User: Which surface of the target does this minibinder cover? The target is caffeoyl-CoA O-methyltransferase from Deferribacter.

Target sequence: MKSSVMMTHVVKFLSEFASDEFDEIKSYSVEKMIPAVEKCVAEFLKFMVKLKNPNKILEIGTGAGYATAHLALYGKEVTTVEYNPERLEKAKDFLKDFDNITFIYENAKEYLKKCNDKFDFVFVDGVKRDYLEYFFLLKPHLNDGAFLIFDDVLFYGMVLDEDCEIPFKYRKTVEMLREFIFEMTTKYKDNCNILPIGNGLLLLNYEC

Starting binder: GVQAYLDRLLALYSIYANGPDDDSDETKRQRRQIFNAAKEFLAALEASGQPEAFLESLTEKESKELFWVLNMFLR

This is the structural model for those sequences.
């Protein structure tokens, strides 16, 4: 079996352990071509929120609210940022029964520049080529011991490919993600790890 | 057959992947074409009764690009 086909089977198998709660949000997202995390990533987020028991959670990139729901189910306070108003309005509708979510209609970088809050748990699922900049803007807003998760850092495996094999559309994104991975793993060493969940999760235990 | 659906899907993807990284109306139209072609391919693959055999017959390039398309558009 080709390695890329094997990876699809692994992701599908792991998704079978996911609950079907919020599947309507996932289905809507797929049909509308709104980016949403894989079910295994959603379950990982839910698990880590229960484990870390954070006081304040930040999500960059609401989409239609699929990951948001998993963060909010056992989370205390969730702030989620989305610049696309149609996506955000749909997320508010899907998640109307939650009383612990604050929805921010704003560009993520602009929000982070003016934000007055600090966070214990951050999920980053915004524009992939901006991840290093998001991290620098996030640092003033991180409590000591904050846990960060960056989604899709391996970008369908393209970060491992030769440059000539990377589609033209994605070359800048791959370049920036490679830089992000290098900077984070070099600087944070044992506090940073990359796990092959979904399209790669970079995890950071942040120490001020 | 199934190969013809795959060939069409990857041809549409190739045009899209060599285009600009933007949210123009043309790019949105191309994404919808790829999404629809991917669903048609998956339906044809299922109807073949031998999806695993077909997938194992793919070249490395075909397998890689199919993985990208399915995970980008039908994730």
């Amino acid at each position: 079996m080709k390695s890329s086909v094997m990876m699809t089977h692994v992701v599908k198998f792991l998704s079978e352990f996911a609950s079907d709660e919020f599947d309507e949000i996932k289905s809507y997202s797929v049909e509308k071509m709104i980016p949403a995390v894989e079910k295994c990533v959603a379950e990982f987020l839910k698990f880590m929120v229960k484990l870390k028991n954070p006081n304040k959670i930040l999500e960059i990139g609401t989409g239609a609210g699929y990951a948001t729901a998993h963060l909010a189910l056992y989370g205390k306070e969730v702030t989620t940022v989305e610049y696309n108003p149609e996506r955000l309005e749909k997320a508010k509708d899907f998640l109307k029964d939650f009383d612990n979510i604050t929805f921010i209609y704003e560009n993520a970088k602009e929000y982070l520049k003016k934000c007055n809050d600090k966070f214990d748990f951050v999920f980053v699922d915004g524009v992939k080529r901006d991840y290093l900049e998001y991290f620098f803007l996030l640092k003033p807003h991180l409590n000591d011991g904050a846990f960060l998760i960056f989604d899709d850092v391996l970008f369908y495996g393209m970060v491992l490919d030769e440059d000539c094999e990377i589609p033209f559309k994605y070359r800048k994104t791959v370049e920036m993600l490679r830089e992000f991975i290098f900077e984070m793993t070099t600087k944070y060493k044992d506090n940073c790890n990359i796990l092959p969940i979904g399209n790669g999760l970079l995890l950071l235990n942040y120490e001020c | 057959g199934v190969q013809a659906y795959l060939d069409r899907l990857l041809a549409l993807y190739s045009i899209y992947a060599n285009g600009p990284d933007d949210d123009s109306d043309e790019t949105k139209r191309q994404r919808r074409q790829i999404f629809n072609a991917a669903k048609e391919f998956l339906a044809a693959l299922e109807a073949s009764g031998q999806p695993e055999a077909f997938l194992e017959s793919l070249t490395e390039k075909e397998s890689k690009e199919l993985f990208w398309v399915l995970n980008m558009f039908l994730r």

Model: It covers a patch of the target's helices and loops that includes the N-terminus, the stretch from Lys26 to Glu38, Arg129, and the region from Asp151 to Tyr170. All structures and outcomes here come from computer prediction, so real binding may differ.

User: The starting binder is our parent sequence. What does L58I+M72A+F73L do? Binder Leu58 makes a backbone hydrogen bond with target Lys2, Met72 packs against target Tyr156 and Tyr170, and Phe73 grazes target Val30.

Model: Computed binding goes down. Ala72 keeps the target's Tyr156 but no longer reaches Tyr170, while Ile58 and Leu73 make only faint contacts. Binder Trp68 changes partners, and binder Lys39 loses its salt bridge to target Glu31. Shortening the methionine may leave a gap beside the tyrosines, though the mutations can't be separated here.

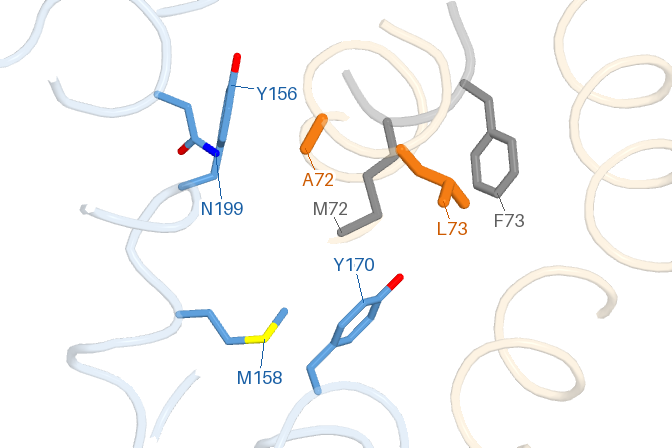
M72A+F73L near target Tyr156, Met158, Tyr170 and Asn199, with old side chains gray, new ones orange and target residues blue. Each close-up shows one of several predicted models, with close polar atoms joined by dashes; the description keeps to bonds found in a majority of the models.

User: And Y16E+R32V+F35H? Binder Tyr16 rests on target Lys169, Arg32 hydrogen-bonds to the backbone of target Glu31 and lies against Met33, and Phe35 covers target Val30, Glu31 and Met33.

Model: This mutant is computed to be unfavorable. Glu16 forms a salt bridge with the target's Lys169, but Val32 loses the hydrogen bond and His35 keeps only Met33. The new charge pair probably can't make up for the lost packing.

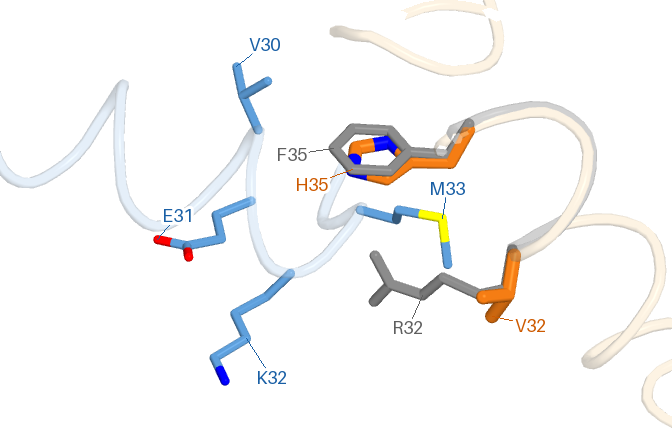
F35H+R32V beside target Val30, Glu31, Lys32 and Met33.

User: What about A17K+P20Q+M72Y? Binder Ala17 sits against target Pro167, both it and Pro20 hydrogen-bond to target Lys169 through their backbones, and Met72 touches the two target tyrosines.

Model: Computed binding goes down sharply. Lys17 and Gln20 preserve the old contacts, but Tyr72 misses the target's Tyr170. As in the mutant with Ala72, binder Trp68 loses target Pro167 and its hydrogen bond to the Tyr156 backbone. Methionine may fit here better than a smaller or stiffer side chain, although the other mutations could contribute.

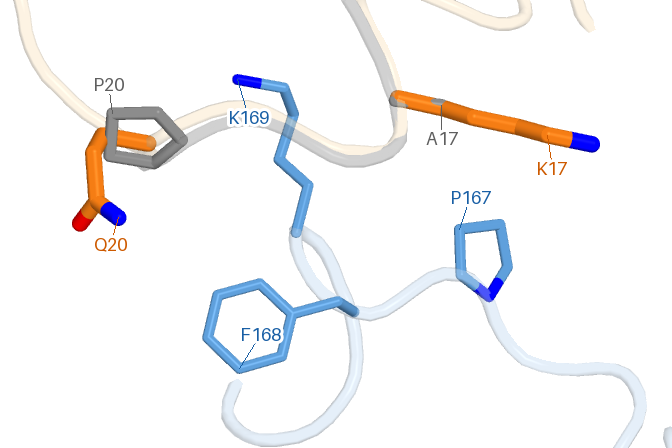
A17K+P20Q beside target Pro167, Phe168 and Lys169.

User: How does Y16M+K64A+W68F fare? Binder Tyr16 leans on target Lys169, and Lys64 pairs with target Asp161 and Glu165. Trp68 hydrogen-bonds to the backbone of target Tyr156 and packs against Tyr156, Met158 and Pro167.

Model: It is computed to be strongly unfavorable. Met16 still touches the target's Lys169 but drops the backbone hydrogen bond to it, and Ala64 gives up the salt bridges. Phe68 trades target Pro167 for Tyr170 and, lacking tryptophan's ring NH, cannot donate the hydrogen bond. These polar losses plausibly add up.

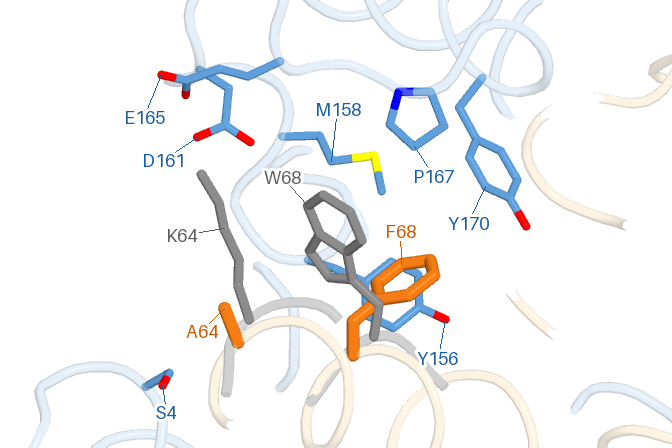
W68F+K64A among target Ser4, Tyr156, Met158, Asp161, Glu165, Pro167 and Tyr170.

User: What happens with L58F, at the binder loop residue whose backbone bonds to target Lys2?

Model: Computed binding stays about the same. Phe58 keeps that bond, and binder Thr59 adds one to the same lysine. A backbone contact likely depends little on the side chain.

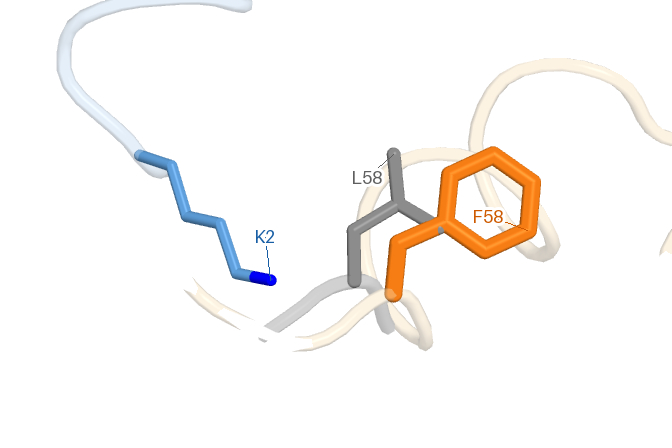
L58F next to target Lys2.

User: And A4Q? Ala4, in the binder's first helix, has no lasting contact with the target.

Model: The mutation is computed to be neutral. Gln4 makes no steady contact either, presumably because it lies away from the interface.

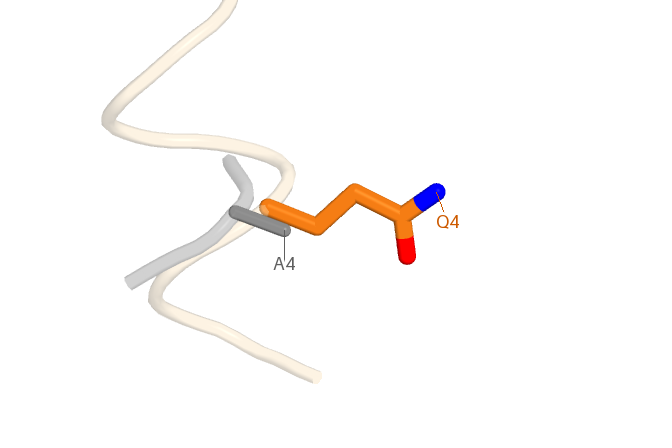
A4Q, with no target residue close enough to be drawn.

User: What does F35I do? Phe35, in the binder's second helix, spans target Val30, Glu31 and Met33.

Model: Computed binding goes down. Ile35 reaches only the target's Met33, while binder Arg31 loses Met33 and binder Lys39 loses target Glu31. Hydrophobicity alone seems insufficient: the broad phenyl ring may both cover this patch and keep its neighbors in position.

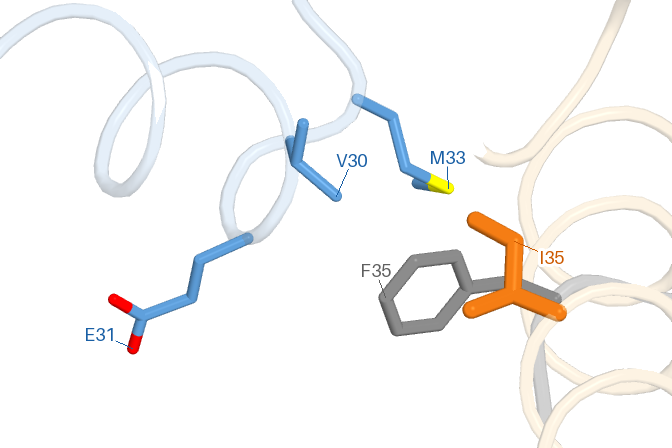
F35I facing target Val30, Glu31 and Met33.

User: What about L58I by itself, again where the binder's backbone meets target Lys2?

Model: There is little change in computed binding, and Ile58 retains the hydrogen bond. This suggests that the drop with L58I+M72A+F73L comes from the other mutations, or from the combination.

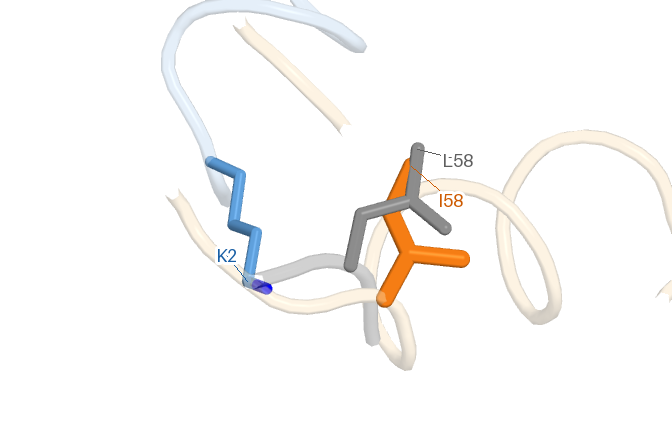
L58I next to target Lys2.

User: And D21L+F35Y+F73L? Binder Asp21 forms a salt bridge with target Arg129 and touches Lys169, Phe35 covers the target's Val30 to Met33 patch, and Phe73 brushes Val30.

Model: The combination is computed to be highly unfavorable. Leu21 still touches the target's Lys169 but cannot pair with Arg129. Tyr35 holds only target Val30, Leu73 has no steady partner, and the bridge from binder Lys39 to target Glu31 disappears again. Removing an acid from between basic residues is probably costly, as is the poorer coverage at position 35, but neither is isolated.

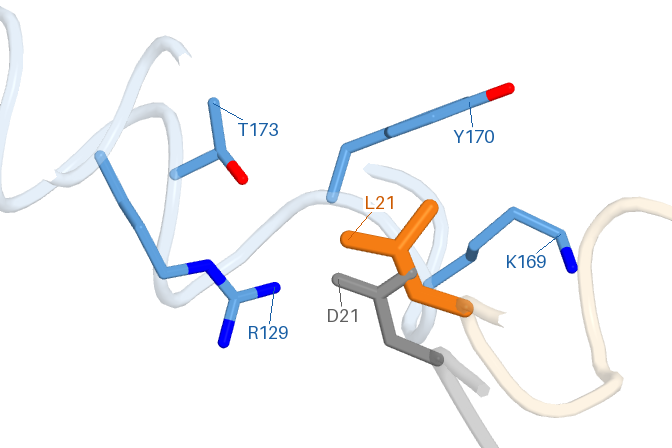
D21L near target Arg129, Lys169, Tyr170 and Thr173.

User: What does Y13W do? Tyr13, in the binder's first helix, only skims target Met158, Pro167 and Tyr170.

Model: Computed binding goes up, and this mutant becomes the parent sequence. Trp13 packs against the target's Tyr170, although binder Trp68 loses its packing on target Tyr156. The larger ring system likely closes a gap that tyrosine leaves open.

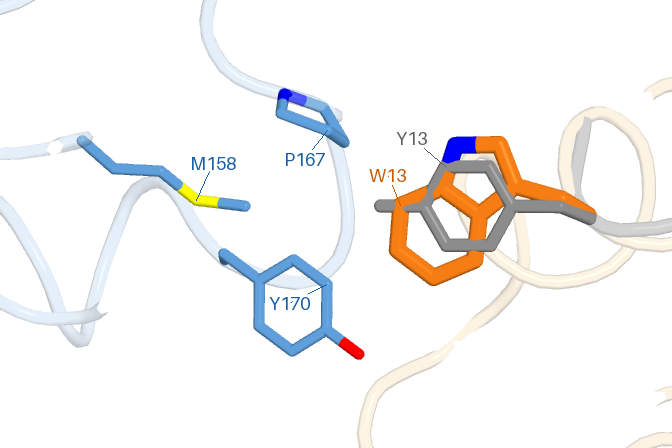
Y13W near target Met158, Pro167 and Tyr170.

User: How about I15P+E56A+F67K? Binder Ile15 and Glu56 have no steady partners on the target, and Phe67 lies against target Tyr156.

Model: Together they are computed to be favorable, so all three join Y13W in the parent sequence. Pro15 makes no steady contact, Ala56 grazes the target's Met1, and Lys67 grazes its Ser4. Binder Trp68 regains target Tyr156, and binder Asn71 gains a hydrogen bond to target Asn199. The binder's fourth helix may settle more snugly, but no single mutation can be credited.

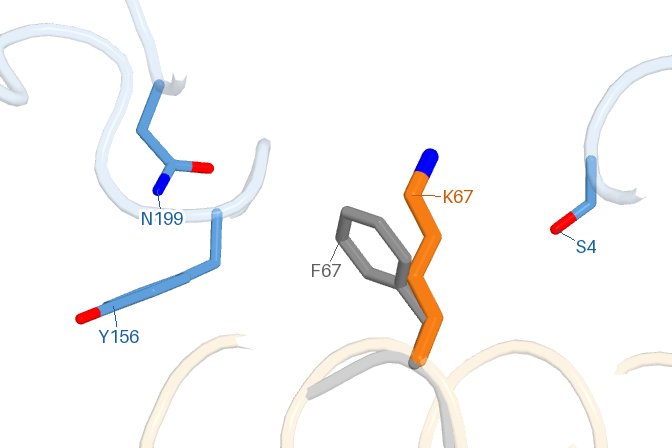
F67K near target Ser4, Tyr156 and Asn199.

User: And R32S? Binder Arg32 hydrogen-bonds to the backbone of target Glu31 and rests on Met33.

Model: Computed binding holds roughly steady, so the parent sequence stays. Ser32 loses the bond and scarcely reaches the target's Met33. Those contacts appear dispensable, which hints that R32V is not the main problem in Y16E+R32V+F35H.

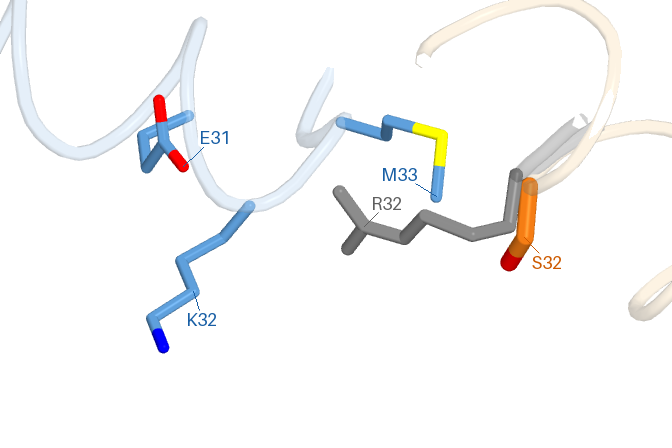
R32S beside target Glu31, Lys32 and Met33.

User: What about L58M? In the current parent sequence, binder Leu58 only brushes target Met1.

Model: It is computed to be about neutral. Met58 has no steady target contact, so this loop side chain seems to contribute little.

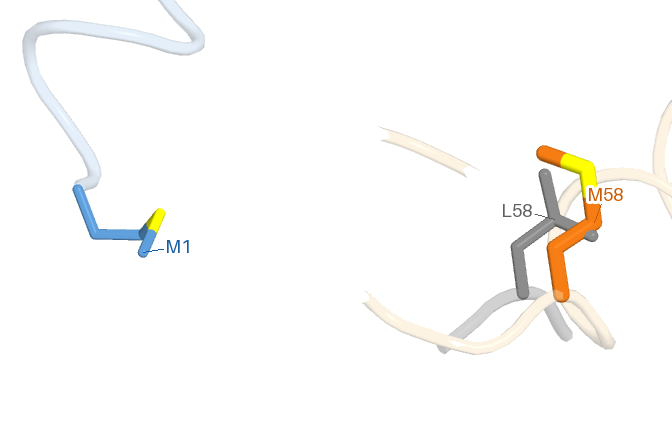
L58M near target Met1.

User: What does L55V do? Leu55, in the binder's third helix, lightly touches target Met1 and Val5.

Model: Computed binding hardly moves. The shorter Val55 retains only a glancing contact with the target's Val5, and there is probably little packing to lose.

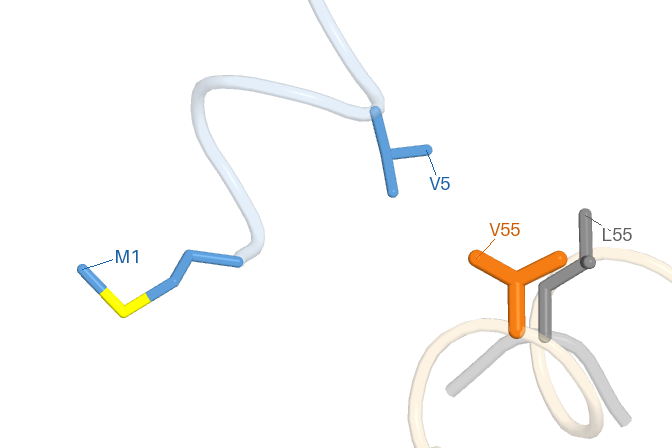
L55V near target Met1 and Val5.

User: And L74R? Leu74, near the end of the binder's fourth helix, just reaches target Val30.

Model: This mutation is computed to be unfavorable. Arg74 still only grazes the target's Val30, and binder Arg75 even gains a salt bridge to target Asp151, so the contacts don't explain the result. The leucine may support the binder's own fold.

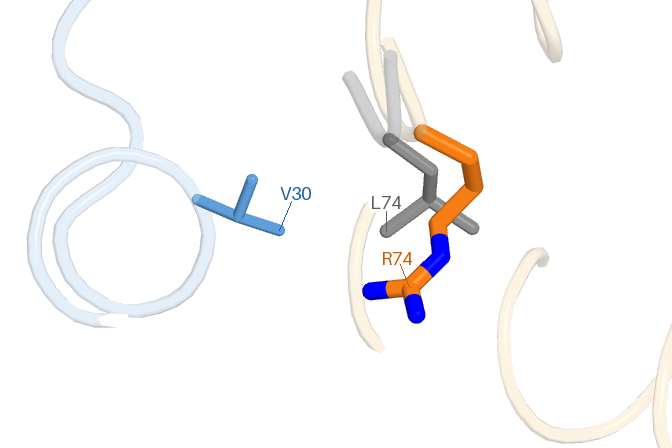
L74R near target Val30.

User: What happens with R31Q? Binder Arg31 packs against target Met33.

Model: Computed binding is essentially unchanged. Gln31 makes the same contact, which suggests that the side chain's carbon stem matters more than its charge.

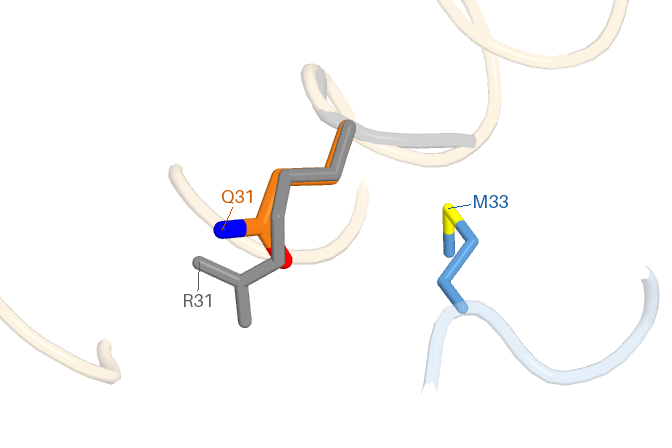
R31Q against target Met33.

User: Which design comes out best overall?

Model: The one carrying Y13W+I15P+E56A+F67K. Its computed binding is far above that of the starting binder, and its interface is predicted with confidence.

Final sequence: GVQAYLDRLLALWSPYANGPDDDSDETKRQRRQIFNAAKEFLAALEASGQPEAFLASLTEKESKELKWVLNMFLR

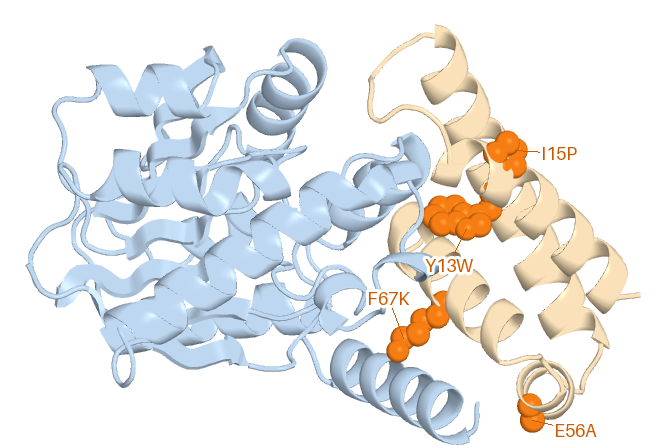
The whole final complex, with the target pale blue, the binder pale orange and the side chains that differ from the start as orange spheres.

User: So what does this target want from a binder?

Model: The predictions favor large hydrophobic side chains against the target's Tyr156, Met158, Pro167 and Tyr170: tryptophan at binder positions 13 and 68, and methionine at 72. They also favor phenylalanine at binder position 35, covering target Val30, Glu31 and Met33. The evidence is most direct for 13 and 35, since 68 and 72 change only alongside other positions.

Around this packing, the modelled interface pairs opposite charges: binder Asp21 with target Arg129, binder Lys39 with target Glu31, binder Lys64 with target Asp161 and Glu165, and binder Arg75 with target Glu38 and Asp152. The binder's backbone at 16, 17 and 20 holds target Lys169, and its Asn71 bonds to target Asn199. None of these is tested alone.

Binder positions 4, 31, 32, 55 and 58 tolerate the single mutations tried. The predictions argue against replacing the binder's Phe35 or putting arginine at 74 and, less certainly, against resizing its Trp68 or Met72 or removing the charges at 21 and 64.